The surface this binder covers is a patchwork of helices and loops, where a hydrophobic patch lies beside a ridge of polar and positively charged side chains, with the C-terminal helix and tail nearby. It belongs to a response regulatory domain-containing protein from Alphaproteobacteria, and the binder is an antibody Fv. All structures, and all verdicts on whether an edit helps, harms or preserves binding, are computed rather than measured.

Target sequence: MENICLAALPLAGFRVLILEDEYLIAMDVEQLCRDHGAEDAVLIQDLDGVEGAIANQSFDVAVIDAMLDGRSTLDFARTLQNRGVPFVFATGYNDASERFADFPGVPVVGKPYGGRELIAAITEVLGRRAAQATLEPNT

Starting design: VH: EVQLVQSGAEVKKPGSSVKVSCKASGSTFTNVVIHWVRQAPGQGLEWIGEIDPSSGNTLYNQKFKDRATLTVDKSTSTAYMELSSLRSEDTAVYYCARNRYDGFVPSPLDIWGQGTLVTVSS VL: DIQMTQSPSSVSASVGDRVTITCKASQGIRFNLAWYQQKPGKSPKLLIYAAGNLASGVPSRFSDSGSGTDFTLTISSLQPEDFATYFCQQNSIFSMTFGGGTKVEIK

This is the structural model for those sequences.
Amino acid sequence: MENICLAALPLAGFRVLILEDEYLIAMDVEQLCRDHGAEDAVLIQDLDGVEGAIANQSFDVAVIDAMLDGRSTLDFARTLQNRGVPFVFATGYNDASERFADFPGVPVVGKPYGGRELIAAITEVLGRRAAQATLEPNT
Amino acid sequence: EVQLVQSGAEVKKPGSSVKVSCKASGSTFTNVVIHWVRQAPGQGLEWIGEIDPSSGNTLYNQKFKDRATLTVDKSTSTAYMELSSLRSEDTAVYYCARNRYDGFVPSPLDIWGQGTLVTVSS
Amino acid sequence: DIQMTQSPSSVSASVGDRVTITCKASQGIRFNLAWYQQKPGKSPKLLIYAAGNLASGVPSRFSDSGSGTDFTLTISSLQPEDFATYFCQQNSIFSMTFGGGTKVEIK
């Protein structure tokens, strides 16, 4: 009797938030996520109205550029961090020591990136969430 | 022992403002978010908003965003919620509560203040 | 915002009974549901968070189940100290929403 070993796609059943102002790049990231099993992927191209645009949605992971339509996304990244939504930076700003100092351990994937590199980063942060699923205070 | 200790009950007239304090003891405002939640008599819980003490970043329930202001004083480990243009339907117990975060885990409200009754009557 | 519909609004039960409380989300949520207990005159207390994790000191008679939009809290054998109101709660990126509450009364 043979066990059915489904090769689970790394994003199977997950909902992905994508912050990217370049439409063709955003479409490529969306397609990459869907090719790896994502149930849904939502594209946000500017920070104005983002709260209203996603108010009724939940997400398992986010892919965010450090700049969106000329504006920094780092405050939004802090909001994701505070809400326990895993995320990766996918950006042309690769100096992680200065720009991303408030986000230790968050992967920064530099453009141009390969699809394999981006999916690996997303999979890494999803794995860390599973390993860190405790909110018990010290006693 | 970590505690959130709130200021005492308030009686206010319609149209005025109230400012409720929430002081952390036994811990600092490190890696926490402070939330404000209210409960009208005999009713359920309603989230007002939150503030991250380390950055000062706030989020508000859209229902309250034009009337509520959340602030912190890090030197005293005290959070504040101010609600303006009070109406009788704002009569409620107002709670502060915290979540802890590590960036990768959804955050419940694990510590709650004792609540502050605000009564709005003419 | 994701709406949370909690039922029933109240239940009368005896010590030793099994009590089940439901929450229905207007949209699927996976890991973002928490349950709180509130006793009369007290602030809420966390019971269960993120995919069935019991908070510290919560007895094992409390459990949850469900996925997608439908979630339940179960008290397997009701004790006198379980007289309280119970709330579910979800997080989204920009908001936090509670169910309307279920009051558990001793009959």
């Amino acid at each position: 009797m043979e066990n059915i070993c489904l090769a689970a796609l790394p994003l199977a059943g997950f909902r992905v938030l994508i912050l990217e102002d370049e439409y063709l790049i955003a479409m490529d990231v969306e397609q990459l996520c869907r090719d790896h099993g994502a149930e849904d992927a939502v594209l946000i191209q500017d920070l104005d109205g983002v709260e209203g645009a996603i108010a009724n949605q939940s997400f398992d992971v986010a892919v965010i550029d450090a700049m969106l339509d000329g504006r920094s996304t780092l405050d939004f990244a802090r909001t994701l961090q505070n809400r326990g939504v895993p995320f990766v930076f996918a950006t042309g700003y690769n100096d992680a020591s200065e720009r991303f100092a408030d986000f230790p351990g968050v992967p920064v994937v530099g453009k141009p990136y390969g699809g394999r590199e981006l999916i690996a980063a997303i999979t890494e942060v999803l794995g860390r969430r599973a390993a860190q699923a405790t909110l018990e205070p010290n006693t | 022992e970590v505690q959130l200790v709130q200021s005492g009950a308030e009686v206010k007239k319609p149209g005025s403002s109230v400012k409720v304090s929430c002081k952390a003891s036994g811990s600092t405002f490190t890696n926490v978010v402070i939330h404000w939640v209210r409960q009208a008599p005999g009713q359920g819980l309603e989230w007002i908003g939150e503030i991250d003490p380390s950055s000062g970043n706030t989020l508000y329930n859209q229902k309250f965003k034009d009337r509520a202001t959340l602030t912190v004083d890090k030197s005293t480990s005290t959070a504040y919620m101010e609600l303006s243009s009070l109406r009788s339907e704002d009569t409620a117990v107002y709670y502060c509560a915290r979540n802890r975060y590590d960036g990768f885990v959804p955050s419940p409200l694990d510590i709650w203040g004792q609540g502050t009754l605000v009564t709005v009557s003419s | 915002d994701i709406q949370m519909t909690q039922s029933p609004s109240s239940v009368s039960a005896s010590v030793g009974d099994r009590v089940t409380i439901t929450c229905k989300a207007s949209q699927g949520i996976r890991f973002n549901l928490a349950w709180y207990q509130q006793k009369p005159g007290k602030s809420p207390k966390l019971l269960i968070y993120a995919a069935g994790n019991l908070a510290s000191g919560v007895p094992s008679r409390f459990s949850d189940s469900g996925s997608g939009t439908d979630f339940t809290l179960t008290i397997s054998s009701l004790q006198p100290e379980d007289f309280a109101t119970y709330f579910c709660q979800q997080n989204s990126i920009f908001s936090m929403t509670f169910g309307g509450g279920t009051k558990v009364e001793i009959k």

Binder residues carry H: for the heavy chain or L: for the light, and target residues have no prefix. Numbering is sequential along each chain and follows no antibody scheme. Each round edits the best design so far, called the reference, and its edits are carried forward only if they improve on it.

Round 1 makes H:G103A/L:S56G. H:Gly103 grazes Gln81 and Gly84, while L:Ser56 has no lasting contact. The predicted consequence is that binding holds about level, so the start remains the reference. The alanine only brushes the target and the glycine stays clear, suggesting that neither edit disturbs much.

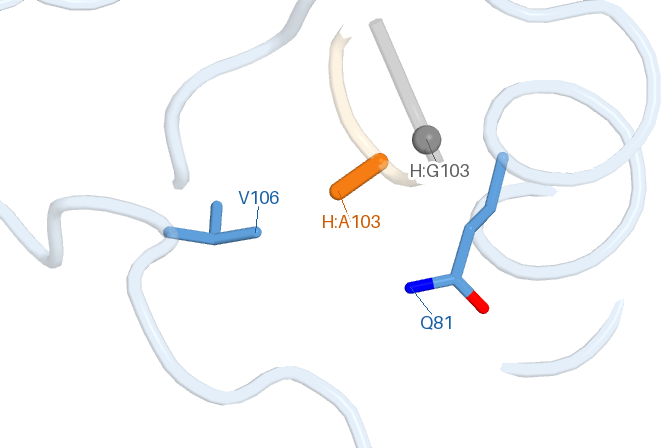
H:G103A near Gln81 and Val106, with the old side chain gray, the new one orange and target residues blue. Dashes in these pictures mark polar contacts in a single prediction; the text goes by what most predictions agree on, which may be fewer bonds.

Round 2 makes H:E50L/L:F94M. H:Glu50 forms a salt bridge with Arg83, and L:Phe94 lies against Val50, Glu51, Ile54 and Phe76. The mutant should bind far less avidly than the reference. It cannot be placed reliably, but leucine has no charge to offer Arg83, and flexible methionine may be a poor substitute for a flat ring.

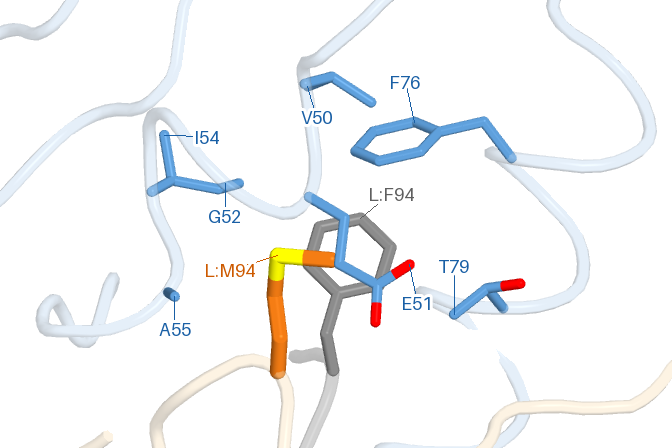
L:F94M with Val50, Glu51, Ile54 and Phe76.

Round 3 makes H:S54D/L:N53K. H:Ser54 has no regular partner, and L:Asn53 just reaches Ala133. Per the model, the pair probably enhances recognition, and it becomes the reference. L:Lys53 rests against Glu136 and hydrogen-bonds to its backbone. H:Asp54 stays unengaged, but salt bridges appear from H:Asp52 to Arg78 and from L:Arg30 to Asp60. Better charge matching is a plausible cause, though neither edit can be credited alone.

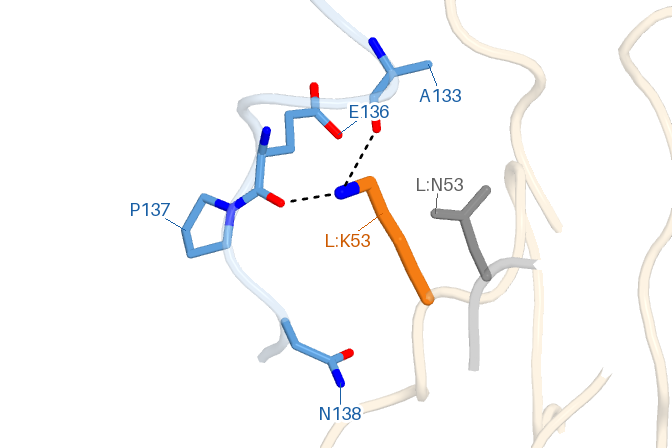
L:N53K with Ala133, Glu136, Pro137 and Asn138.

Round 4 makes H:V105F/L:S95P. H:Val105 leans on Gln132, and L:Ser95 brushes Arg83. What these edits do is sharply lower predicted affinity. No dependable complex emerges. The larger ring may crowd the C-terminal region, or proline may distort the light chain's third binding loop, CDR-L3.

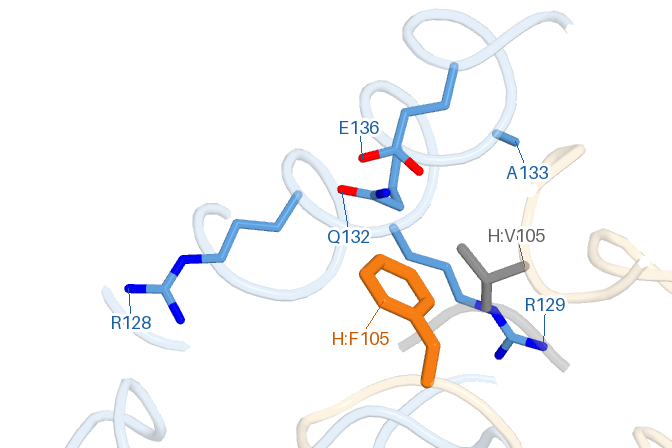
H:V105F with Arg128, Arg129 and Gln132.

Round 5 makes H:V33S/H:S55Q. H:Val33 sits against Asn82, and H:Ser55 grazes Arg78. If tested, this variant should come out far behind the reference. H:Ser33 hydrogen-bonds to Asn82, while the glutamine makes only glancing contact. A hydrogen bond that competes with water may not repay the loss of valine's packing.

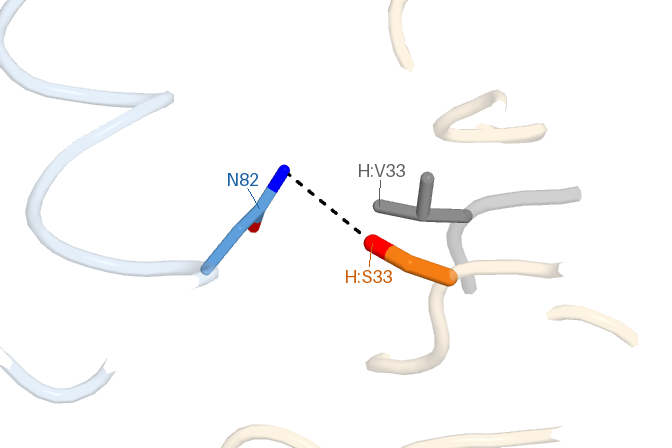
H:V33S beside Asn82.

Round 6 makes H:F104L/L:F94K. H:Phe104 nestles among Pro86, Val125, Arg128 and Arg129, its backbone bonding to Arg129 and Gln132, while L:Phe94 covers the hydrophobic patch around Ile54 and Phe76. The computed consequence is that binding worsens greatly. The variant's placement is uncertain, but putting lysine's charge on a nonpolar surface is a likely cost.

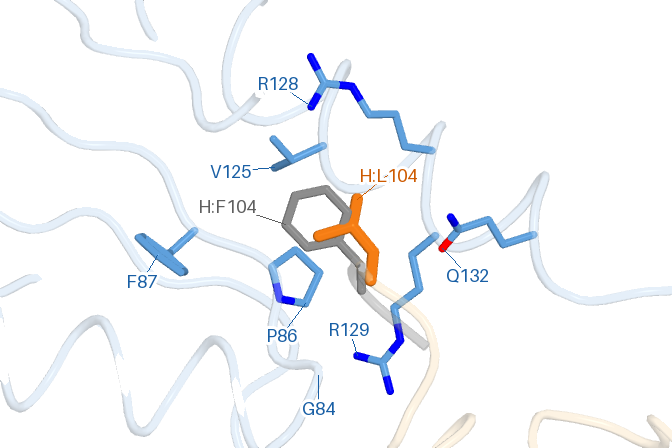
H:F104L with Pro86, Val125, Arg128 and Arg129.

Round 7 makes H:F104W/L:I93V. H:Phe104 occupies the niche by Pro86, and L:Ile93 contacts Phe59, Phe76 and Leu80. This mutant should bind less avidly than the reference. Tryptophan keeps the ring's neighbors and adds Val106, but the backbone bond to Gln132 goes, while valine trades Phe59 for Ile54. Shape seems to matter even when the chemistry is conserved.

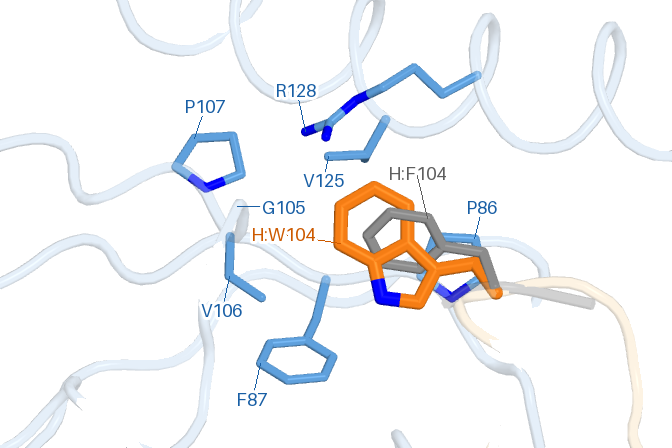
H:F104W with Pro86, Val106, Val125 and Arg128.

Round 8 makes H:V33A/H:F104Y, changing the valine on Asn82 and the ring between Pro86 and the C-terminal helix. Per the model, the pair probably impairs recognition. Alanine falls short of Asn82, and tyrosine hydrogen-bonds to Arg128 but gives up Val125 and the backbone bonds. Looser packing at either site could account for the decline.

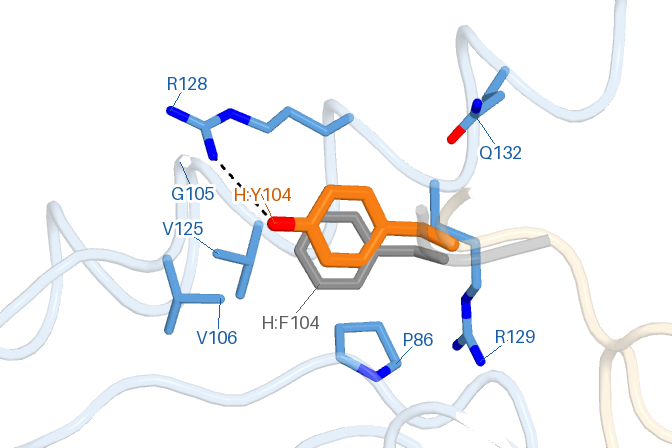
H:F104Y with Pro86, Val125, Arg128 and Arg129.

Round 9 makes H:D102F/L:I93R. H:Asp102 lies near the like charge of Glu136, and L:Ile93 meets Phe59, Phe76 and Leu80. The effect on this binder is a steep fall in predicted affinity. No trustworthy arrangement is found. Any relief of repulsion is probably outweighed by forcing a long, charged arginine among nonpolar residues.

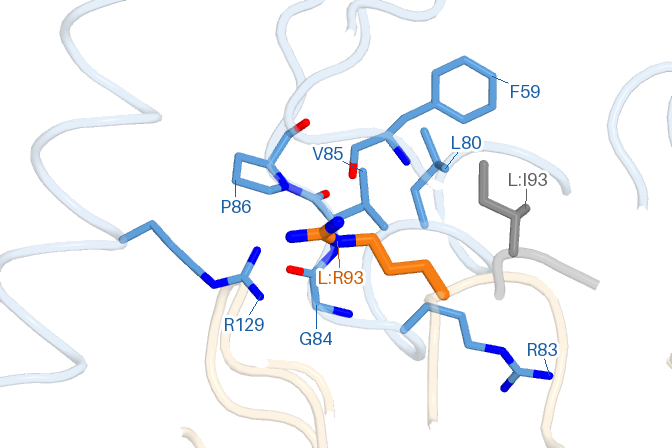
L:I93R with Phe59, Leu80 and Arg83.

Round 10 makes H:N57K/L:F94I. H:Asn57 skims Asp75, and L:Phe94 spans Val50, Glu51, Ile54 and Phe76. Put to the test, the variant should trail the reference by a wide margin. Lysine now presses on Asp75, but H:Asp52 loses its salt bridge to Arg78. Isoleucine keeps only Ile54 of the ring's partners and shifts toward Ala55, Gln57 and Ser58, suggesting that hydrophobicity alone cannot replace the ring's reach.

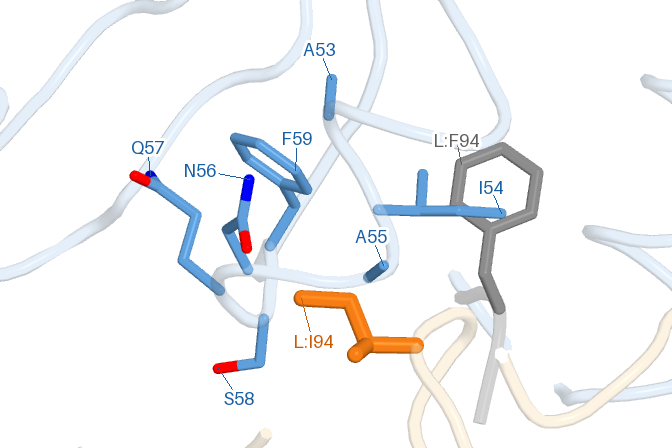
L:F94I with Ile54, Ala55, Gln57 and Ser58.

Round 11 makes H:G103D/H:F104I in the heavy chain's third binding loop, CDR-H3. H:Gly103 grazes Gln132, and H:Phe104 fills its niche by Pro86 and Val125. The expected consequence is that binding worsens. Aspartate finds no steady partner and isoleucine touches only Gln132. New hydrogen bonds elsewhere, to Asp75 and Asn82, apparently fail to make up for the vacated niche.

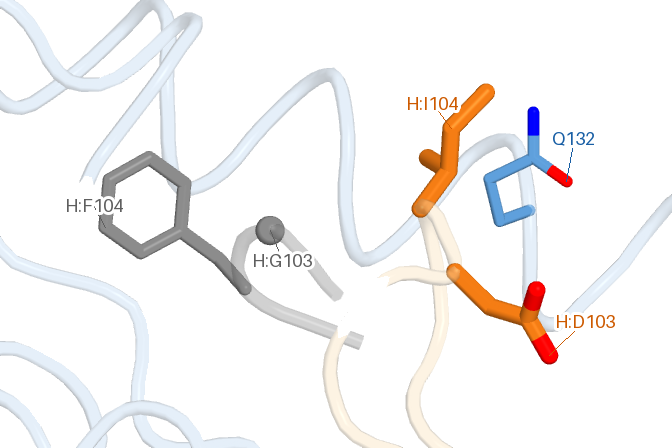
H:G103D/H:F104I beside Gln132.

Round 12 makes H:E50D/H:F104L. H:Glu50 pairs with Arg83, and H:Phe104 contacts Pro86, Val125, Arg128 and Arg129. The mutant should hold the target less avidly than the reference. Aspartate preserves the salt bridge, whereas leucine retains only Arg128, so the missing ring is the likelier cause.

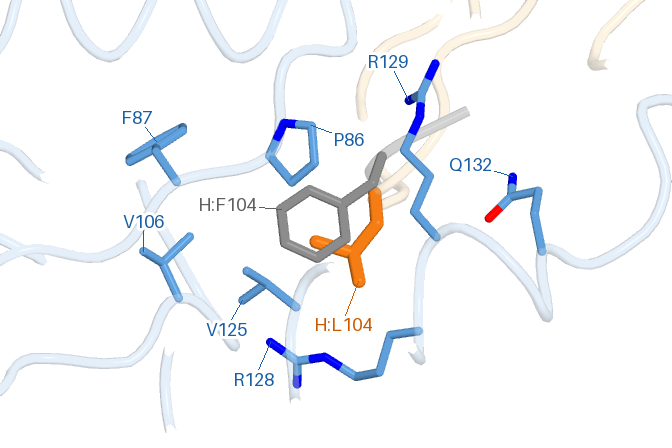
H:F104L with Pro86, Val125, Arg128 and Gln132.

Round 13 makes H:V33L/L:S95A. H:Val33 rests on Asn82, and L:Ser95 lightly meets Arg83. By the model's account, recognition is probably severely impaired. There is no reliable structure, so contacts cannot explain why such modest edits cost so much.

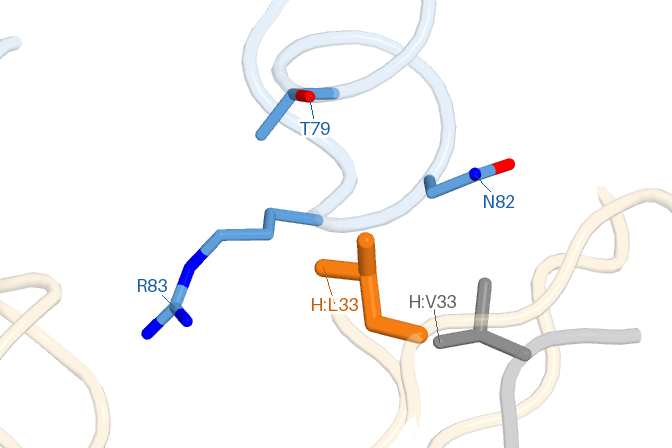
H:V33L with Thr79, Asn82 and Arg83.

Round 14 makes L:R30L/L:F94R. L:Arg30, though close to the like charge of Arg15, forms salt bridges with Glu39 and Asp60 and bonds to the Gly13 backbone. L:Phe94 lies on the hydrophobic patch. What the pair does is greatly reduce modelled affinity. The complex is left ill defined, plausibly because charge is removed where it has partners and added to a largely nonpolar site.

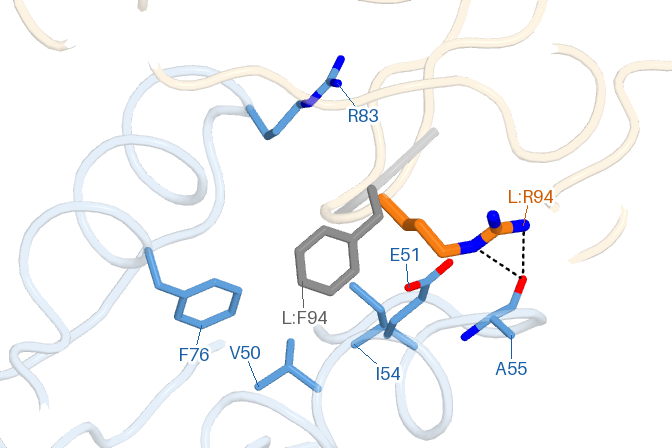
L:F94R with Val50, Glu51, Ile54 and Phe76.

Round 15 makes H:D102S/L:S56N. H:Asp102 sits near the acidic Glu136, and L:Ser56 has no steady contact. If tested, the variant should come out about level with the reference, which is retained. Serine brushes Gln132 and asparagine stays free, while contacts with Arg78 and Asn82 are redistributed among heavy-chain residues. The repulsion from Glu136 therefore seems a minor burden.

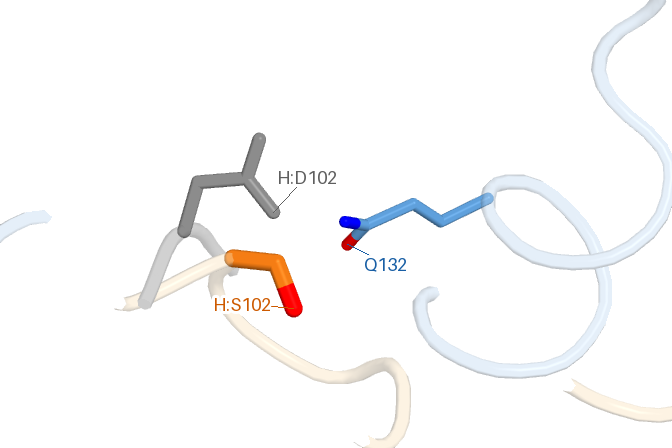
H:D102S beside Gln132.

Round 16 makes H:P106S/L:M96I. H:Pro106 lies against Arg129, and L:Met96 has no consistent partner. The predicted consequence is that binding improves, and both edits join the reference. The H:Ser106 backbone hydrogen-bonds to Thr134 and Leu135, H:Arg100 bonds to the Glu136 backbone, and L:Ile96 grazes Arg83, although H:Asp52 loses its bridge to Arg78. Removing proline frees a backbone amide and may let CDR-H3 settle along the target's tail.

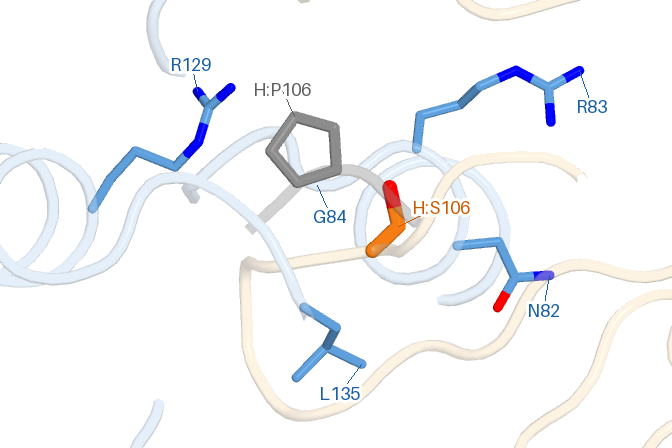
H:P106S with Arg83, Arg129 and Leu135.

Round 17 makes H:S106Y/L:I29S. H:Ser106 holds Thr134 and Leu135 through its backbone, and L:Ile29 skims Ser58. The mutant should bind more avidly than the reference, and it takes over that role. Tyrosine lies across Arg83 and Gly84, its backbone now bonding to Gln132, while L:Ser29 only brushes Ser58 and Asp60. H:Asp52 and H:Asp54 both form salt bridges with Arg78, and H:Asn99 bonds to the Asn82 backbone. A closer fit around the polar ridge is the likely gain, though the edits are not tested separately.

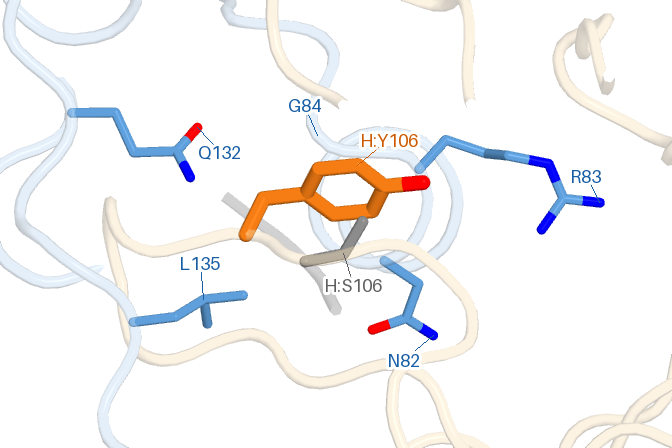
H:S106Y with Asn82, Arg83, Gly84 and Gln132.

The best design overall is that of round 17, which differs from the start by H:S54D/H:P106Y/L:I29S/L:N53K/L:M96I and is predicted to bind far better.

Final design: VH: EVQLVQSGAEVKKPGSSVKVSCKASGSTFTNVVIHWVRQAPGQGLEWIGEIDPDSGNTLYNQKFKDRATLTVDKSTSTAYMELSSLRSEDTAVYYCARNRYDGFVYSPLDIWGQGTLVTVSS VL: DIQMTQSPSSVSASVGDRVTITCKASQGSRFNLAWYQQKPGKSPKLLIYAAGKLASGVPSRFSDSGSGTDFTLTISSLQPEDFATYFCQQNSIFSITFGGGTKVEIK

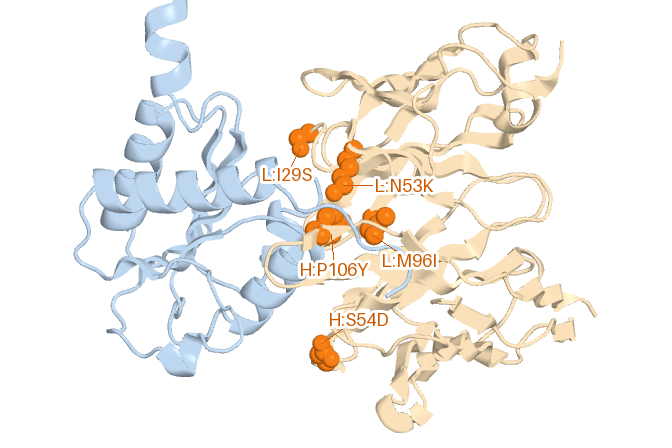
The final complex, with the target pale blue, the binder pale orange and side chains that differ from the start as orange spheres.

The predictions favor a binder that covers the hydrophobic patch with well-fitted nonpolar side chains: isoleucine at L:93 against Phe59, Phe76 and Leu80, and phenylalanine at L:94 against Val50, Ile54 and Phe76. On the polar ridge they favor acids, at H:50 for Arg83 and at H:52 and H:54 for Arg78, together with valine at H:33 against Asn82. Tyrosines complete this part of the modelled interface, H:Tyr101 over Arg78, Gln81 and Asn82, and H:Tyr106 over Arg83 and Gly84. Lysine at L:53, near Glu136 when introduced, also accompanies a gain. At H:104, every variant lacking phenylalanine falls behind, although that ring is not among the final design's main contacts.

Because the edits come in pairs, each positional preference is an inference. Taken together, the predictions argue against charge at L:93 or L:94, against any loss of the L:94 ring, against removing the acid at H:50, against resizing H:Val33, and against keeping proline at H:106.